# Mutating a nanobody against a PRD domain-containing protein

The target is a PRD domain-containing protein from Eubacteriales: MKYLNKILETNEITPDMREKAERLYLEAKSRAENLPLTFGEDAQLMLSNHLMALIKRVLEGKLIDPMEEEMLSEISEKAWEYADIIAGPLFVEAGIEKDRTELFLVGTHAEMAMAAEAAR

The starting nanobody, numbered sequentially along its chain: QVQLQESGGGLVQPGGSLRLSCAASGSSSGIGHAGWYRQVPGKERELVATIFIGDFTNFADSARGRFTISRGNAKNTVYLQMNNLKPEDTAVYYCWSIDARNFGVLTWGQGTQVTVSS

Computed backbone of the complex, before any changes:
Amino acid sequence: MKYLNKILETNEITPDMREKAERLYLEAKSRAENLPLTFGEDAQLMLSNHLMALIKRVLEGKLIDPMEEEMLSEISEKAWEYADIIAGPLFVEAGIEKDRTELFLVGTHAEMAMAAEAAR
Amino acid sequence: QVQLQESGGGLVQPGGSLRLSCAASGSSSGIGHAGWYRQVPGKERELVATIFIGDFTNFADSARGRFTISRGNAKNTVYLQMNNLKPEDTAVYYCWSIDARNFGVLTWGQGTQVTVSS
């Protein structure tokens, strides 16, 4: 709750979208928490900020510019799978095509979490 | 917004080394994911090296084993160490970054010329 208010403030979520943004965020966070991955404290905060920023971009219809195809191959198949689980439903509910660049960026969190587990 | 400034390019003989730097300024967010492209006039850009938050890296086949990518002590600098340079490495090298806080701003640098010539 306190954590959520900070994330809403940091990402400048306007009052008119706040209720929807909170729901979408909590749903995406729940999907991330149900993955067979462990996110450390800093990693959880980083993912949380990113998810709220992504939700804002989806609700405003202002997705980031496409990255080069070559960059999009920089994460593993498993990271793509996790990204789709975490954030894919955001696009489906918005009625827009799943954006490969946005999903790639979500997938980098999964790569970092998998790398951290391997280093343990 | 973050602004990126490349430096370290120049003229070098085959087999030589150069260290490119990419420095971010303006934003307090710092560099998240980052990397380097290169472009030879009239050709498509080639992704050379990428460093992700968490510091795992990837390289183009043409750079693997010869180049390394790293972060500086401050969170606002990324380096590309290029060793055993070859004439085909001649290009303009561009830094790019994704913002560390919200992963939503892709920023490009101005480019720095690398010329490898005997």

All structures and binding outcomes here are predictions from modelled interfaces, not measurements.

## Step 1: I98D

Q: The binder's Ile98, in CDR3, rests against the target's Met67 and Leu105. What happens when it becomes aspartate?

A: The mutation is predicted to destabilize the complex, and no reliable binding pose emerges. A charged group probably suits these two hydrophobic neighbours poorly. The starting design remains the current lead.

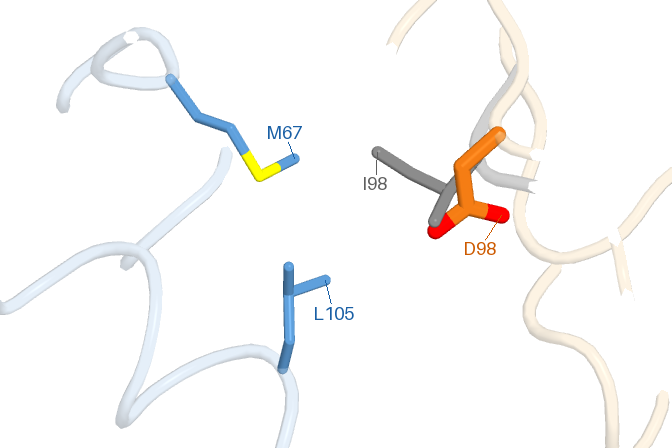
I98D, overlaid on the earlier design's pose near Met67 and Leu105, with the old side chain gray, the new one orange and target residues blue. Dashes in these pictures mark polar contacts in a single prediction; the text goes by what most predictions agree on, which may be fewer bonds.

## Step 2: T50V

Q: Thr50, in the binder's CDR2, only grazes the target's Glu74. How does the similarly shaped valine compare?

A: It is inferior by the score, and the variant cannot be placed with confidence. So faint a contact explains little, though threonine's hydroxyl may be useful near a glutamate. Thr50 stays.

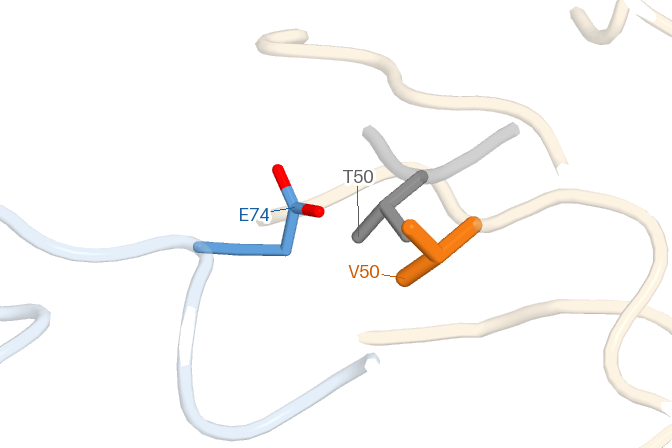
T50V beside the target's Glu74.

## Step 3: F103L

Q: The binder's CDR3 sets Phe103 against the target's Met46, His50 and His109. What does leucine do here?

A: Predicted affinity decreases, and the pose becomes uncertain. Leucine is still hydrophobic, but it probably cannot match a flat ring's fit against two histidines and a methionine. Phe103 is kept.

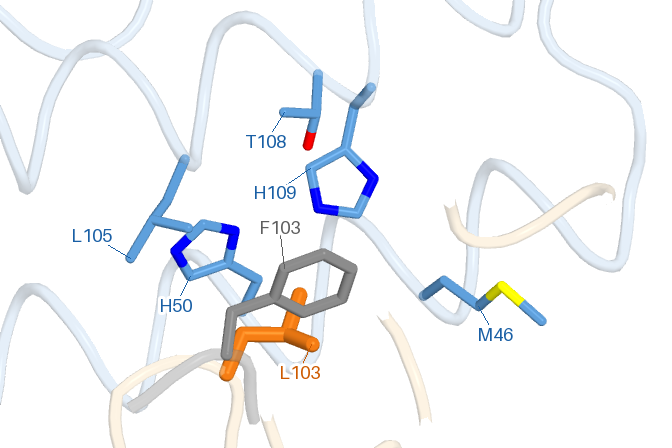
F103L among target residues including Met46, His50 and His109.

## Step 4: N58K

Q: Asn58, in the binder's CDR2, touches and hydrogen-bonds to the target's Glu74. What follows from a change to lysine?

A: Predicted affinity increases greatly. Lys58 lies against Glu74 and hydrogen-bonds to its backbone. Elsewhere, the binder's Tyr37 gains a hydrogen bond to Glu68, its Thr50 settles against Glu74, and its Asn102 backbone bonds to Arg57. A long, positive side chain plausibly suits this glutamate-rich surface. The variant becomes the current lead.

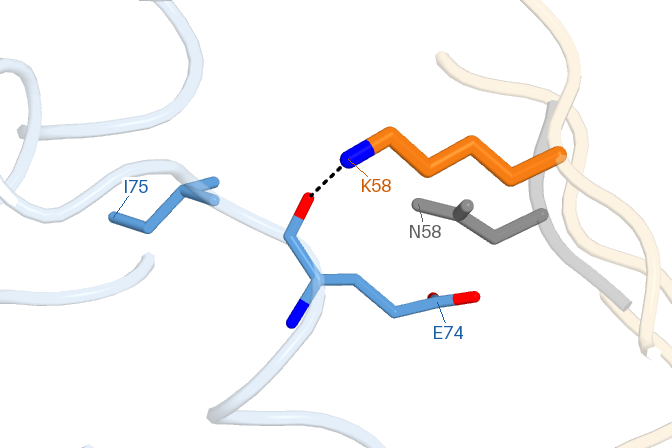
N58K near the target's Glu74 and Ile75.

## Step 5: F103Y

Q: The binder's Phe103 contacts the target's Met46, His50 and His109, and its backbone hydrogen-bonds to Arg57. What if the ring gains tyrosine's hydroxyl?

A: The variant is far inferior by the score. Tyr103 keeps the histidines and the backbone bond but loses Met46, and the binder's Tyr37 loses its bond to Glu68. Taken with the leucine result, this suggests a site fitted to an unsubstituted ring. The current lead stands.

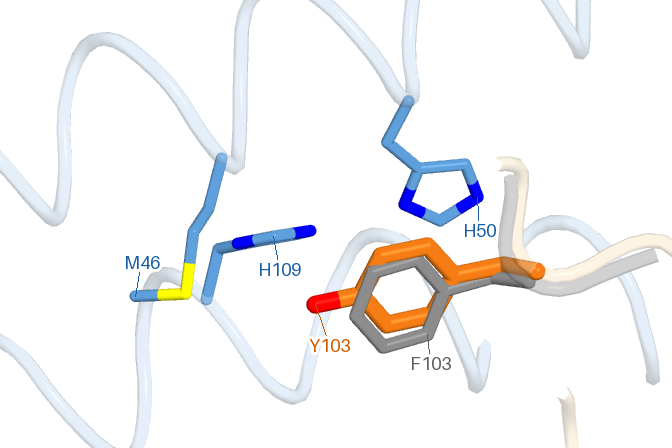
F103Y with the target's Met46, His50 and His109.

## Step 6: G104L

Q: Gly104, in the binder's CDR3, makes only glancing contact with the target's Arg57 and Ile64. What is the effect of leucine?

A: It is predicted to destabilize the complex severely, leaving no dependable pose. There may be little room for a side chain, or the loop may need glycine's backbone freedom. Gly104 is retained.

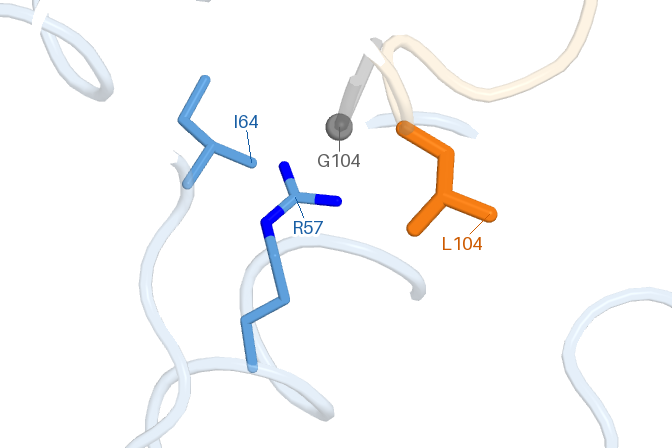
G104L next to the target's Arg57 and Ile64.

## Step 7: I53M

Q: The binder's Ile53, in CDR2, touches two target methionines, Met46 and Met112. How does a methionine fare in its place?

A: Predicted affinity decreases sharply. Met53 holds Met46 but loses Met112. The binder's His33 picks up Met112, while its Tyr37 comes away from Glu68. A compact, branched side chain probably spans the two methionines better than a flexible one. Ile53 stays.

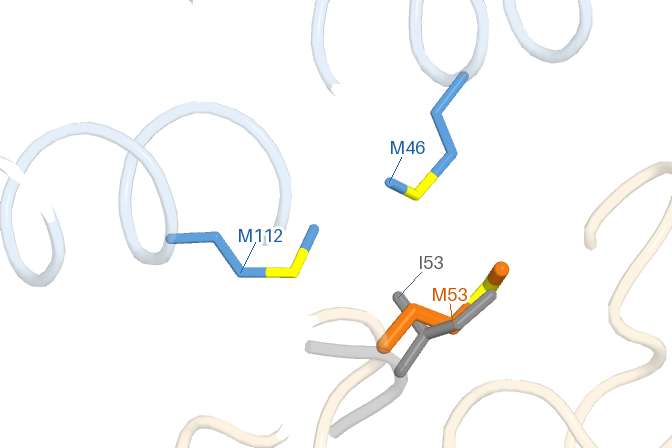
I53M with the target's Met46 and Met112.

## Step 8: F56L

Q: The binder's Phe56, in CDR2, began against the target's Glu111 and Met112 but has no consistent contact in the current lead. What does leucine change?

A: The mutation is predicted to stabilize the complex. Leu56 nestles against Glu111, Met112 and Ala115. The binder's Phe52 also reaches Met112, and its Lys58 trades the backbone bond with Glu74 for a salt bridge to Glu111, although Tyr37 loses its bond to Glu68. The smaller hydrophobic side chain seems to fit this helix better. The current lead now carries N58K and F56L.

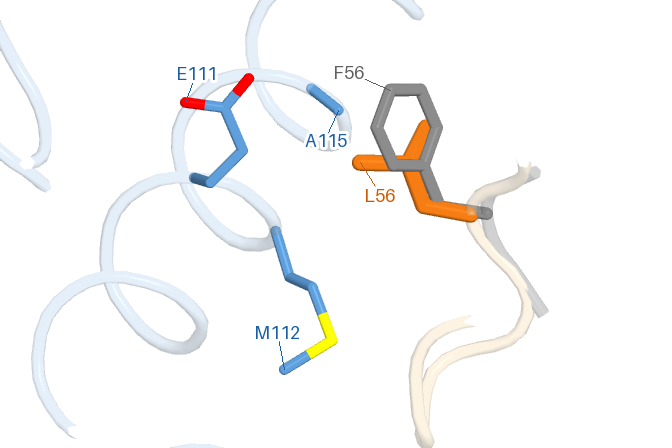
F56L by the target's Glu111, Met112 and Ala115.

## Step 9: L56E

Q: The binder's Leu56 sits on the target's Glu111, Met112 and Ala115. What happens with glutamate there?

A: By the score, it is much inferior. Glu56 finds no lasting contact, and the binder's Phe52 loses Ile75 and Met112. The carboxylate is probably repelled by Glu111 and offers little to the nonpolar residues beside it. Leu56 is kept.

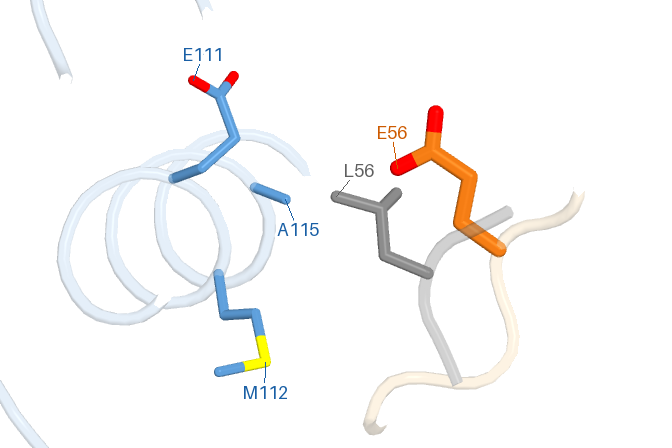
L56E near the target's Glu111, Met112 and Ala115.

## Step 10: T50I

Q: In the current lead, the binder's Thr50 hydrogen-bonds to the target's Glu74. How does isoleucine compare?

A: Predicted affinity decreases. Ile50 touches Met71 and Glu74 but cannot make that bond, and the binder's Leu47 loses Met71. As with valine, the missing hydroxyl is a likely cause. Thr50 remains.

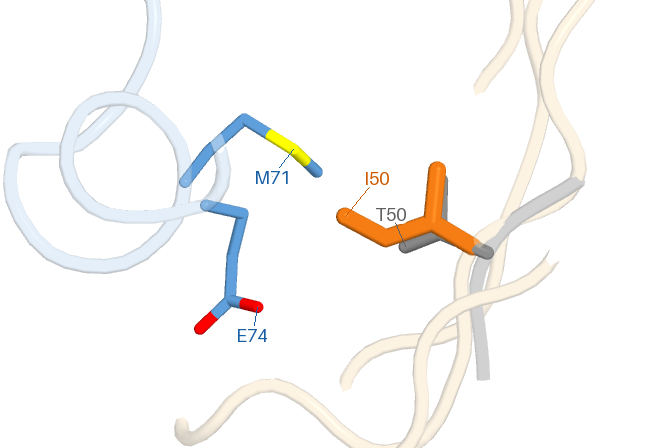
T50I with the target's Met71 and Glu74.

## Step 11: L106V

Q: Leu106, in the binder's CDR3, leans on the target's Met67. What comes of shortening it to valine?

A: The mutation is predicted to destabilize the complex greatly. Val106 still touches Met67, but the binder's Trp96 no longer does, and its Tyr37 loses Glu68 and Met71. Leucine may therefore support a whole cluster of contacts beyond its own. The current lead is unchanged.

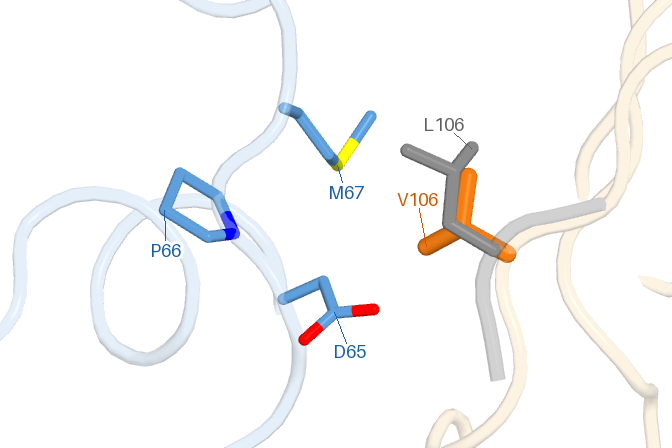
L106V beside the target's Asp65, Pro66 and Met67.

## Step 12: K58R

Q: The binder's Lys58 lies along the target's Glu74 and forms a salt bridge with Glu111. What difference does arginine make?

A: Predicted affinity stays about the same. Arg58 keeps both contacts and adds a hydrogen bond to the Glu74 backbone, while the binder's Leu56 loses Met112. Either long, positive side chain appears to serve. Lys58 is carried forward.

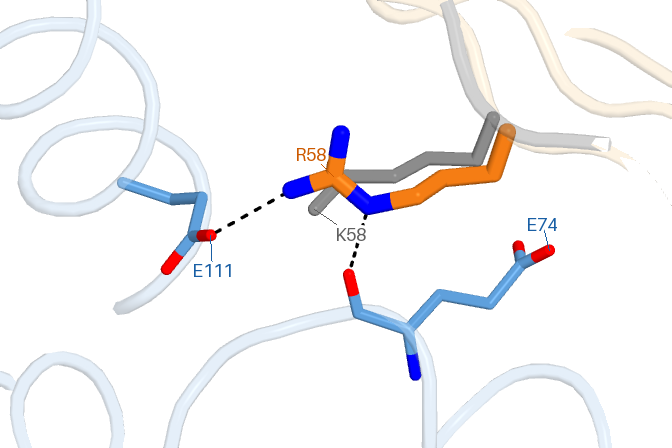
K58R with the target's Glu74 and Glu111.

## Step 13: V105S

Q: Val105, in the binder's CDR3, just brushes the target's Ile64. What does the smaller, polar serine do?

A: The two designs are about level by the score. Ser105 is equally marginal to Ile64, and the binder's Asn102 loses Ala53 at no evident cost. This side chain probably contributes little to the interface. Val105 stays.

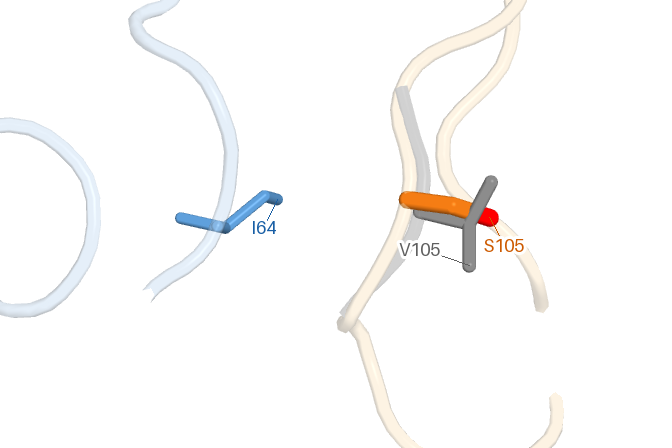
V105S near the target's Ile64.

## Step 14: T50R

Q: The binder's Thr50 offers a hydrogen bond to the target's Glu74. What if it becomes positively charged arginine?

A: Predicted affinity decreases steeply. Arg50 forms a salt bridge with Glu74 and bonds to its backbone, but the binder's Lys58 loses its bridge to Glu111, Tyr37 loses Glu68, and Leu47 loses Met71. The bulky residue probably displaces its neighbours. All three replacements suggest that this position needs to be both small and polar, and Thr50 is retained.

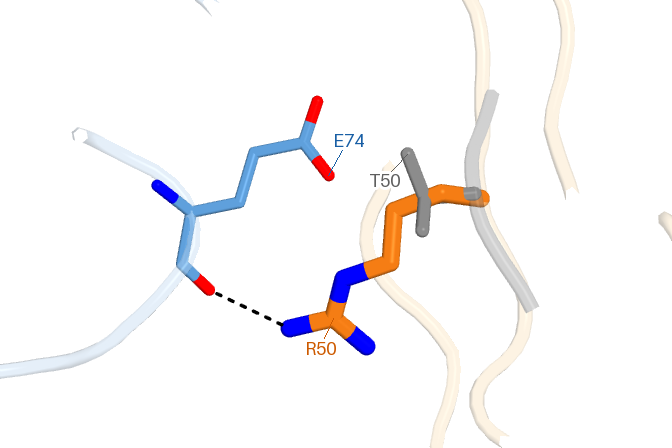
T50R beside the target's Glu74.

## Step 15: R101Q

Q: Arg101, in the binder's CDR3, hydrogen-bonds to the backbone of the target's Thr10, and its own backbone bonds to Asn49. How does glutamine fare?

A: The predicted stability of the complex is essentially unchanged. Gln101 gives up Thr10 but keeps the backbone bond to Asn49, so the arginine side chain seems dispensable. With no gain, the current lead keeps Arg101.

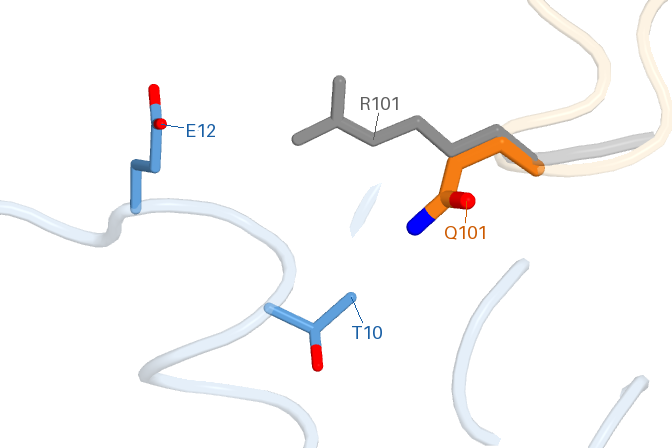
R101Q near the target's Thr10 and Glu12.

## Step 16: G104I

Q: The binder's Gly104 lies just within reach of the target's Arg57 and Ile64. What is the effect of isoleucine?

A: The variant is far inferior by the score. Ile104 does contact Ile64, but over in the binder's CDR2, Phe52 loses Thr108 and Ile53 loses Met112, while framework Tyr37 leaves Glu68. As with leucine, added bulk probably disturbs the loop or the way the binder sits. Gly104 stays.

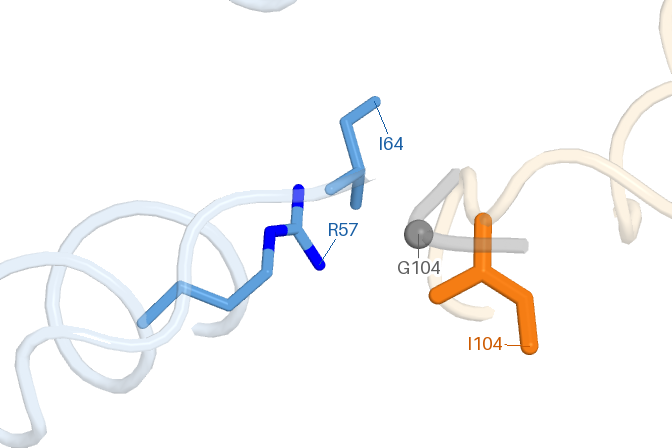
G104I with the target's Arg57 and Ile64.

## The best design

The best design carries N58K and F56L. It is far superior to the start by the score, and its interface is predicted with confidence.

Its sequence: QVQLQESGGGLVQPGGSLRLSCAASGSSSGIGHAGWYRQVPGKERELVATIFIGDLTKFADSARGRFTISRGNAKNTVYLQMNNLKPEDTAVYYCWSIDARNFGVLTWGQGTQVTVSS

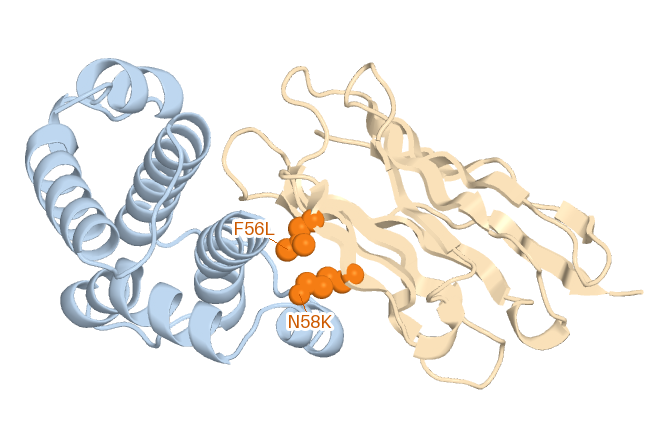
The final complex, with the target pale blue, the binder pale orange and the side chains changed by F56L and N58K as orange spheres.

## What this target wants from a binder

In the binder's CDR2, the predictions favor lysine or arginine at 58 near the target's Glu74 and Glu111, and a small hydroxyl-bearing residue at 50 for Glu74. They favor isoleucine at 53 across Met46 and Met112, and leucine at 56 against Glu111, Met112 and Ala115.

In CDR3, they favor phenylalanine at 103 against the target's Met46, His50 and His109, hydrophobic Ile98 and Leu106 on Met67, and glycine at 104. Positions 101 and 105 look more tolerant. The binder's His33, Tyr37, Leu47, Phe52, Trp96, Asn102 and Trp108 also contact the target but are untested.

The predictions disfavor negative charge at binder positions 56 and 98, bulk at 50 and 104, a shorter side chain at 106, and even conservative swaps at 53 and 103. A new contact is a poor bargain when it costs the neighbouring residues theirs.